# A nanobody against a Shinella DUF3572 protein

The starting design is a 122-residue nanobody that sits with all three CDR loops against a helical face of a DUF3572 domain-containing protein from Shinella. All structures and binding outcomes here are predictions, with no experimental measurements behind them.

Target sequence: MKRQKETPAREDADATALSILGWLAGEPELLSRFLALTGVAPGEVRNAVNDHGFLAGLVDFLMEHEPTLLAFSAATGIQPEAVVHAHAVLSGPHGGGDF

Starting design: QVQLVESGGGLVQAGGSLRLSCAASGLTDSIFVMGWFRQAPGKEREFVAAILLGRFPNYADSVKGRFTISRDNSKNTQYLQMNSLKPEDTAVYYCAAGVTVFVIREEYYDYWGQGTQVTVSS

Co-folded model of the target and the binder:
């Protein structure tokens, strides 16, 4: 079993992604759309929260829809810049191969 | 199987505060969301607040800024701190627990407590 130590930046990005999930829990139409795009059933989410691809997908979902990103920021107080930073961290060599 | 027991209800004057508690026991490892619903006489049961993963609260618009949901992980207990209470907050308050990620509707919750009465007088 490969065990990776997460950097502080990665830990912050994961926390941002989970905050998005926490907000989506109260937004059933948006959450249903996200789950449909990922193919993850609602009952599978408890295990998916440990999956890098799922967390990156949460950030991507907001980054692709500026009105949704701004609604998240207004509701949570988390600045859009934190989501942009999480996107950069999760899309790097570990997350998506973007360079 | 999960058992939920509410406490902390009572009679309070408008503007006052109450703290509701919900203790969970049994196979609690399956719980993903803990929530509170309320039912006033002659009304449908409505969502009040929920906490996902013990970390992420969601509130009904009617209670935002006045109610706070929190969890004590060491005791498998969640709390609803109710401040600035109004007569329209009068209801039976139910603790609920669910295994899914959706929090707003009662059909998302698999386990329910017996309820605790909150009465807010003018």
């Amino acid at each position: 079993m490969k065990r990776q130590k997460e950097t502080p930046a990665r830990e912050d990005a994961d926390a941002t992604a989970l905050s998005i999930l926490g907000w989506l829990a109260g937004e059933p139409e948006l959450l249903s759309r996200f789950l449909a795009l990922t193919g993850v059933a609602p009952g599978e989410v408890r295990n998916a929260v440990n999956d890098h691809g799922f967390l990156a997908g949460l950030v991507d979902f907001l980054m692709e829809h500026e009105p949704t990103l701004l609604a998240f920021s207004a509701a949570t107080g988390i600045q859009p810049e934190a989501v942009v930073h999480a996107h950069a961290v999760l899309s790097g060599p570990h997350g998506g191969g973007d360079f | 199987q999960v058992q939920l027991v509410e406490s902390g209800g009572g009679l309070v004057q408008a503007g006052g505060s109450l703290r509701l508690s919900c203790a969970a026991s049994g196979l609690t490892d399956s719980i993903f969301v803990m929530g509170w619903f309320r039912q006033a006489p002659g009304k449908e049961r409505e969502f009040v607040a929920a906490i996902l993963l013990g970390r992420f609260p969601n509130y009904a618009d009617s209670v935002k800024g006045r109610f706070t949901i929190s969890r004590d992980n060491s005791k498998n207990t969640q709390y609803l701190q109710m401040n600035s209470l109004k007569p329209e907050d009068t209801a039976v308050y139910y603790c609920a627990a669910g295994v899914t990620v959706f929090v707003i509707r009662e059909e998302y919750y698999d386990y329910w407590g017996q309820g605790t009465q909150v009465t807010v007088s003018s």

Numbering is sequential along each chain, not an antibody scheme. In CDR3, Val101 and Phe102 cover a hydrophobic patch around target Leu21, Leu31, Leu35, Pro42 and Val45, while Val103 and Ile104 rest on target Ala25 and Gly26. CDR2 lies along target Leu18 to Gly22, and CDR1 meets target Val45 and Arg46. Each candidate is compared with the parent sequence, the best design up to that point.

## The helix around target Gly22 and Ala25

The first candidate changes Thr100 to Asn and Val103 to Lys. Thr100 grazes target Pro42, and Val103 sits against target Ala25. Predicted affinity decreases sharply. No reliable bound arrangement emerges; a long, charged lysine plausibly fits badly against alanine, though the two changes are not separated.

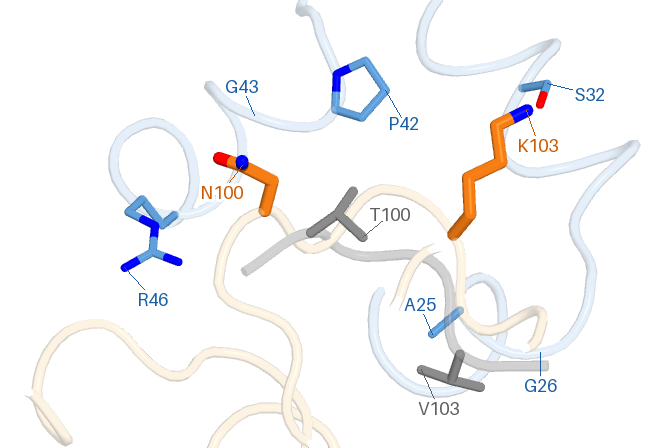
Val103 to Lys and Thr100 to Asn, overlaid on the parent's pose near target Ala25 and Pro42, with old side chains gray, new ones orange and target residues blue. Dashes in these pictures mark polar contacts in a single prediction; the text goes by what most predictions agree on, which may be fewer bonds.

In CDR2, Leu52 to Phe comes with Asn58 to Pro. Leu52 contacts target Leu21, and Asn58 hydrogen-bonds to the backbone of target Gly22. The result is a large predicted loss, and the nanobody cannot be placed with confidence. Proline cannot donate that hydrogen bond, and phenylalanine may crowd the helix.

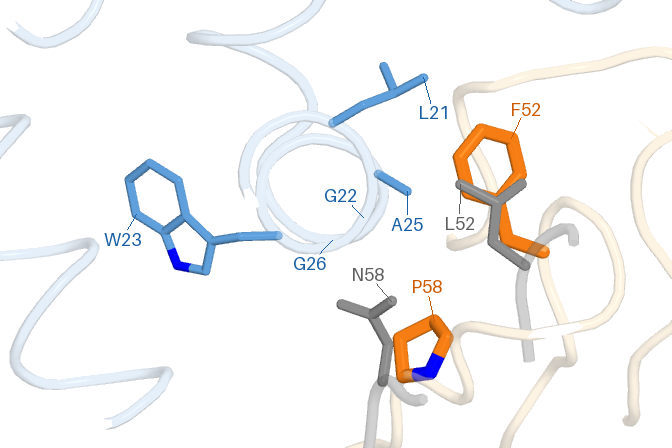
Leu52 to Phe and Asn58 to Pro, beside target Leu21 and Gly22.

## The rim at target Arg46 and Pro42

Asp29 to Asn and Ser30 to Thr both lie by target Arg46, which Asp29 brushes and Ser30 holds through a backbone hydrogen bond. Predicted affinity is essentially unchanged, and the parent sequence stays. Both contacts survive, as is reasonable for conservative changes, although Leu52 and Val101 leave target Leu21 and Val99 loses its backbone bond to target Arg46.

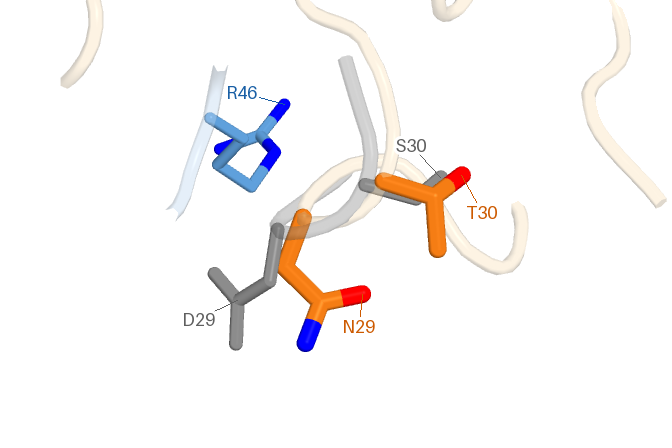
Ser30 to Thr and Asp29 to Asn, beside target Arg46.

Arg55 to Asn and Thr100 to Ser replace residues that only skim target Leu18 and Pro42, respectively. The pair is predicted to improve binding and is carried forward. Asn55 makes no lasting contact, Ser100 still skims the proline, and the Val99 bond to target Arg46 goes, so the contacts do not explain the gain.

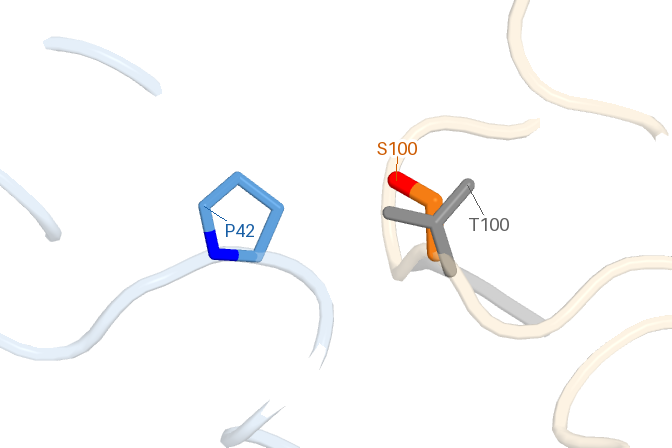
Thr100 to Ser, beside target Pro42.

## CDR3 on the hydrophobic patch

The next candidate combines Val101 to Phe with Val103 to Ser. Val101 nestles among target Leu21, Leu31, Pro42 and Val45, and Val103 covers target Ala25. It is predicted to bind much more weakly. Phe101 trades target Leu21 for Leu35, Ser103 hardly reaches the alanine, and Phe102 loses target Pro28 and Leu31. The larger ring may displace the loop, but the serine could be responsible too.

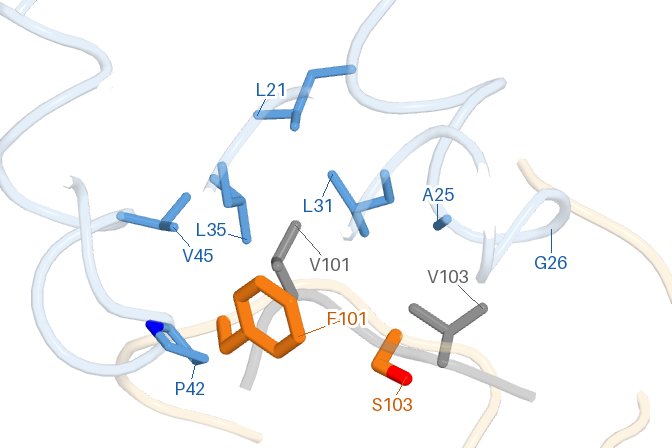
Val101 to Phe and Val103 to Ser, among target Leu21, Ala25, Leu31, Leu35, Pro42 and Val45.

Val103 to Ser is then made alone, again at the contact with target Ala25. Predicted affinity falls steeply, with no dependable model of the complex. This change is therefore sufficient for a large loss, probably because a small polar side chain cannot replace valine's nonpolar cover over the alanine methyl group.

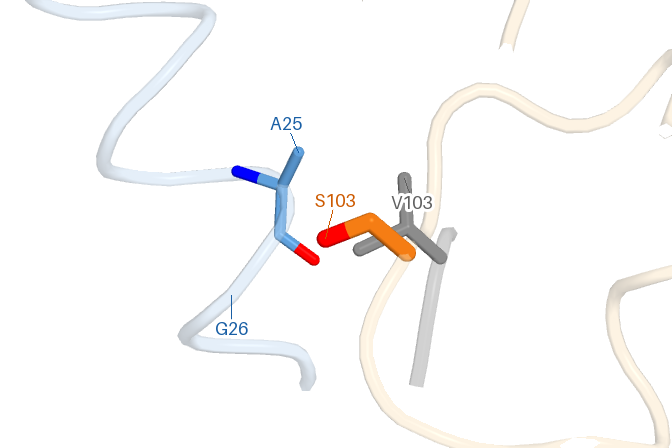
Val103 to Ser, beside target Ala25 and Gly26.

## The flanks of CDR1 and CDR3

Asp29 to Arg is paired with Ser100 to Gly. In this parent sequence Asp29 has no stable contact, and Ser100 lightly touches target Pro42. The pair is predicted to impair binding. Arg29 brings a positive charge near target Arg46, and Gly100 loses contact. Repulsion, a looser CDR3 or both could account for it.

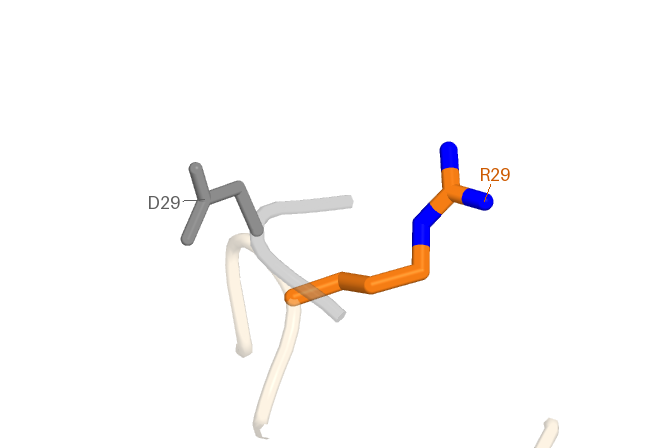
Asp29 to Arg, with no target residue close enough to be drawn.

Val33 to Ala alters a residue without steady target contact, while Ile104 to Leu alters one now lying against target Gly26 and Pro28. This candidate is expected to be a stronger binder and becomes the parent sequence. Leu104 keeps the same partners, and Val101 gains a backbone-to-backbone hydrogen bond with target Pro42. CDR3 may seat better, through either change.

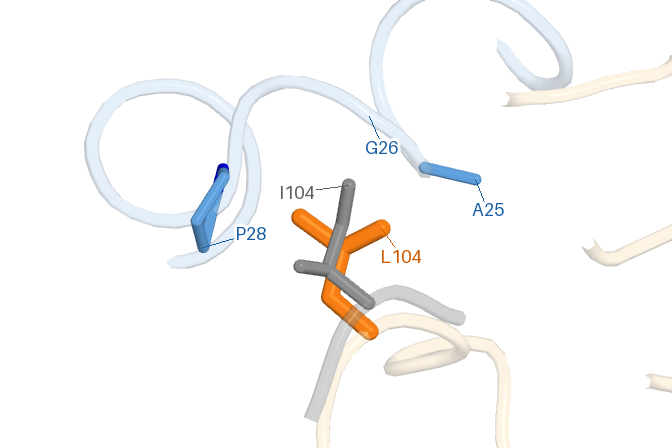
Ile104 to Leu, beside target Ala25, Gly26 and Pro28.

Further along CDR3, Tyr108 to Asp replaces a ring that has no persistent contact with the target. Predicted affinity increases, and the change is kept. Asp108 makes no steady contact either, and a backbone bond from Asp29 to target Arg46, present in the parent, disappears. The contacts offer no explanation for this gain.

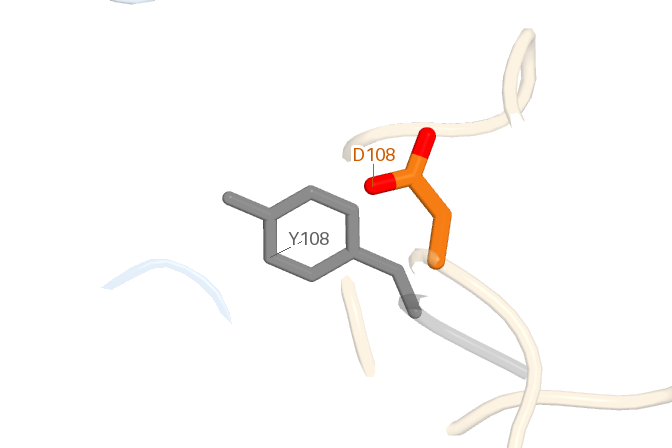
Tyr108 to Asp, with no target residue near enough to be shown.

## Target Gly26 and Arg46

Asn58 to His comes with Leu104 to Asn. Asn58 now bonds to the backbone of target Gly22 and Gly26, and Leu104 leans on target Gly26 and Pro28. The outcome is a predicted loss. His58 keeps the first bond and contacts target Trp23 and Gly26, while Asn104 bonds to the latter's backbone. These contacts may not repay the nonpolar packing lost at target Pro28 and between Leu52 and target Leu21.

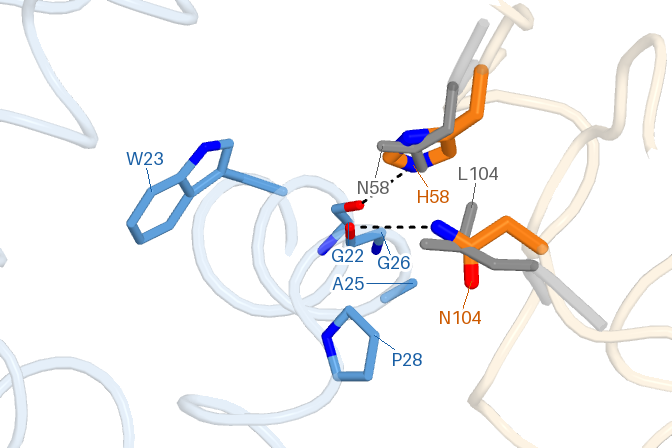
Asn58 to His and Leu104 to Asn, around target Gly22, Trp23, Gly26 and Pro28.

Ser30 to Asp and Ser100 to Gly replace serines in glancing contact with target Arg46 and Pro42, respectively. The candidate is predicted to bind more weakly. Asp30 settles against the arginine, but the bonds from Val101 to target Pro42 and from Asn58 to target Gly26 are lost. Both candidates with Gly100 fare worse, which suggests unhelpful flexibility without isolating it.

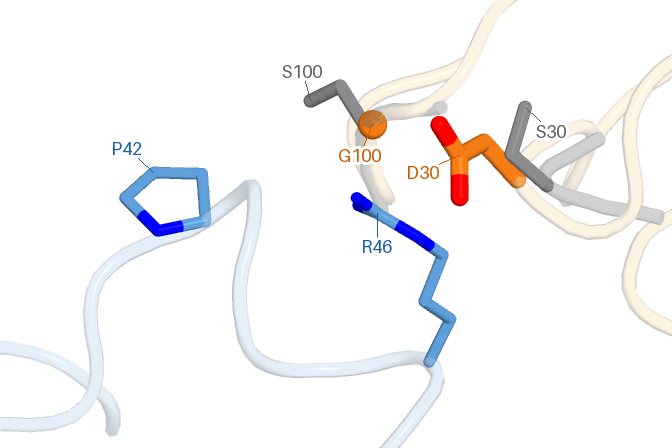
Ser30 to Asp and Ser100 to Gly, near target Arg46 and Pro42.

## The nonpolar face around target Leu18, Leu21 and Val45

Phe32 to Ile and Phe56 to Leu exchange two rings for aliphatic side chains. Phe32 lies on target Val45 and Arg46, and Phe56 on target Leu18, Ser19 and Gly22. Predicted binding is about the same, so the parent sequence is retained. Of those partners only Ser19 is lost, and Asp29 and Ile31 gain backbone bonds to target Arg46. Neither position appears to require a ring.

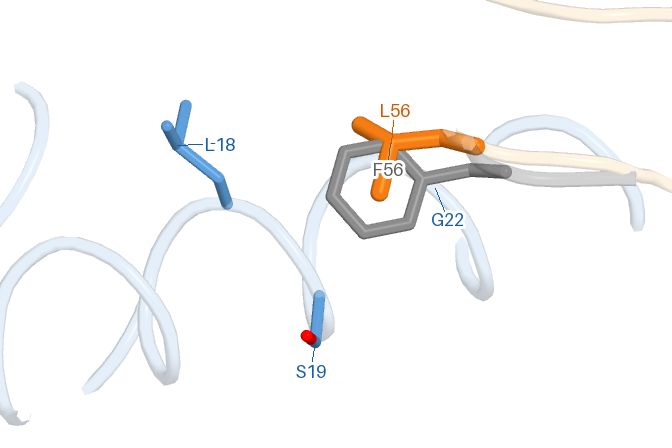
Phe56 to Leu, against target Leu18, Ser19 and Gly22.

Leu53 to Tyr changes a residue at the fringe of target Leu18 and Leu21, and Phe56 to Ile changes the ring over target Leu18, Ser19 and Gly22. Predicted affinity decreases. Tyr53 finds no steady partner, Ile56 loses the serine, and Asn58 loses its bond to target Gly26. Tyrosine's bulk or isoleucine's branching near the backbone may shift CDR2.

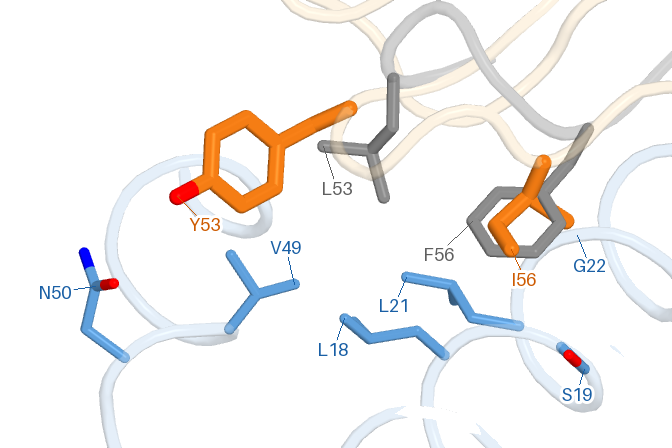
Phe56 to Ile and Leu53 to Tyr, near target Leu18, Ser19, Leu21 and Gly22.

Leu52 to Trp is combined with Phe102 to Ser. Leu52 touches target Leu21, while Phe102 spans target Pro28, Leu31, Ser32, Leu35 and Pro42. This is expected to be a far weaker binder. Trp52 reaches target Leu21, Gly22 and Ala25, but Ser102 only brushes target Ala25 and Leu31, and Val101 loses its bond to target Pro42. Losing the ring's broad hydrophobic contact is a likely cause, though tryptophan may contribute.

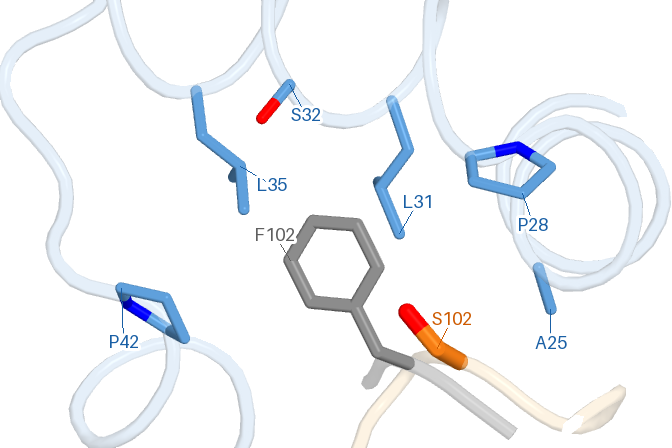
Phe102 to Ser, facing target Pro28, Leu31, Ser32, Leu35 and Pro42.

Phe32 to Ile returns alongside Leu52 to Arg, altering the contacts with target Val45 and Arg46 and with target Leu21, respectively. The pair is predicted to impair binding severely, and no convincing complex forms. Since Ile32 is tolerated alongside Leu56, suspicion falls on the arginine, which would put a charge against a leucine.

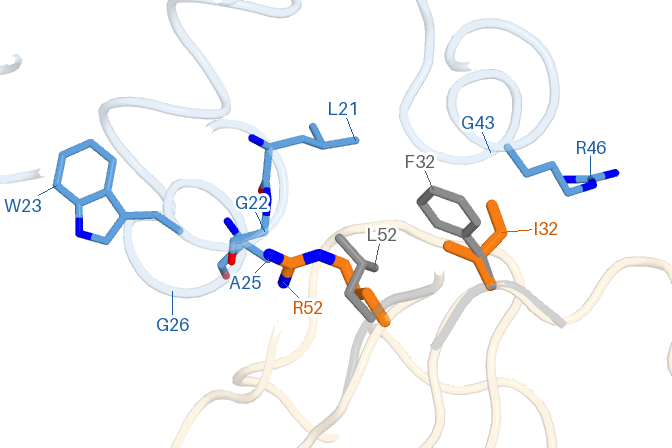
Leu52 to Arg and Phe32 to Ile, overlaid on the parent's pose near target Leu21 and Arg46.

Phe32 to Trp and Val101 to Trp enlarge two residues that share target Val45. Phe32 also touches target Arg46, and Val101 touches target Leu21, Leu31 and Pro42. The predicted loss is large. Trp32 keeps only the arginine, while Trp101 lies on target Leu21, Val45 and Val49, giving up Leu31 and Pro42 along with the backbone bond. The site probably cannot take this much bulk.

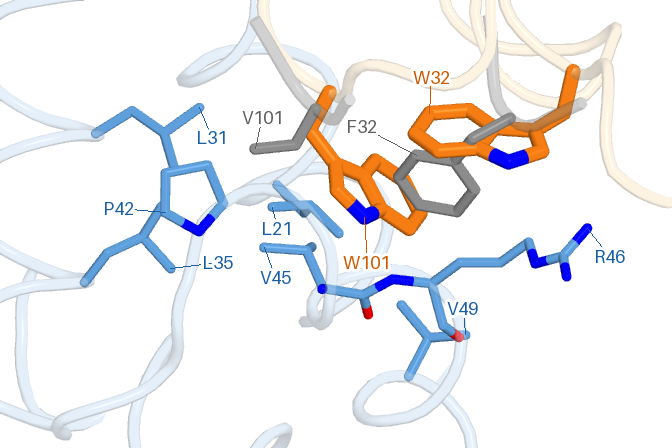
Val101 to Trp and Phe32 to Trp, among target Leu21, Leu31, Pro42, Val45, Arg46 and Val49.

## The whole interface

The best design carries Val33 to Ala, Arg55 to Asn, Thr100 to Ser, Ile104 to Leu and Tyr108 to Asp. It is predicted to bind far more tightly than the start, with a confidently modelled interface.

Final design: QVQLVESGGGLVQAGGSLRLSCAASGLTDSIFAMGWFRQAPGKEREFVAAILLGNFPNYADSVKGRFTISRDNSKNTQYLQMNSLKPEDTAVYYCAAGVSVFVLREEDYDYWGQGTQVTVSS

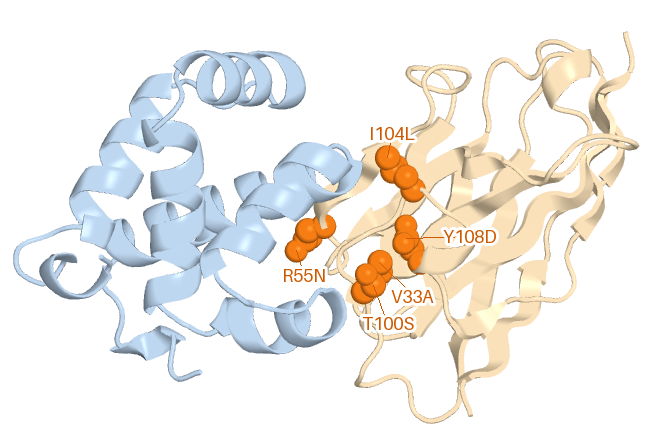
The final complex, with the target pale blue, the binder pale orange and side chains that differ from the start as orange spheres.

The predictions favor keeping the hydrophobic core and adjusting its surroundings, where the gains are only partly explained by contacts. CDR3 carries much of the interface: a compact valine at 101 beside target Pro42, a broad phenylalanine at 102 over target Leu31 and Leu35, valine at 103 on target Ala25, and leucine at 104 on target Gly26 and Pro28. In CDR2 they favor Leu52 against target Leu21 and Asn58 bonding to the target backbone. Binder positions 32 and 56 suit nonpolar side chains, not necessarily aromatic ones.

The clearest thing to avoid is a polar residue at binder position 103. On the less certain evidence of paired changes, the predictions also disfavor large rings at 101, serine at 102, bulk or charge at 52, proline or histidine at 58, glycine at 100, and positive charge near target Arg46.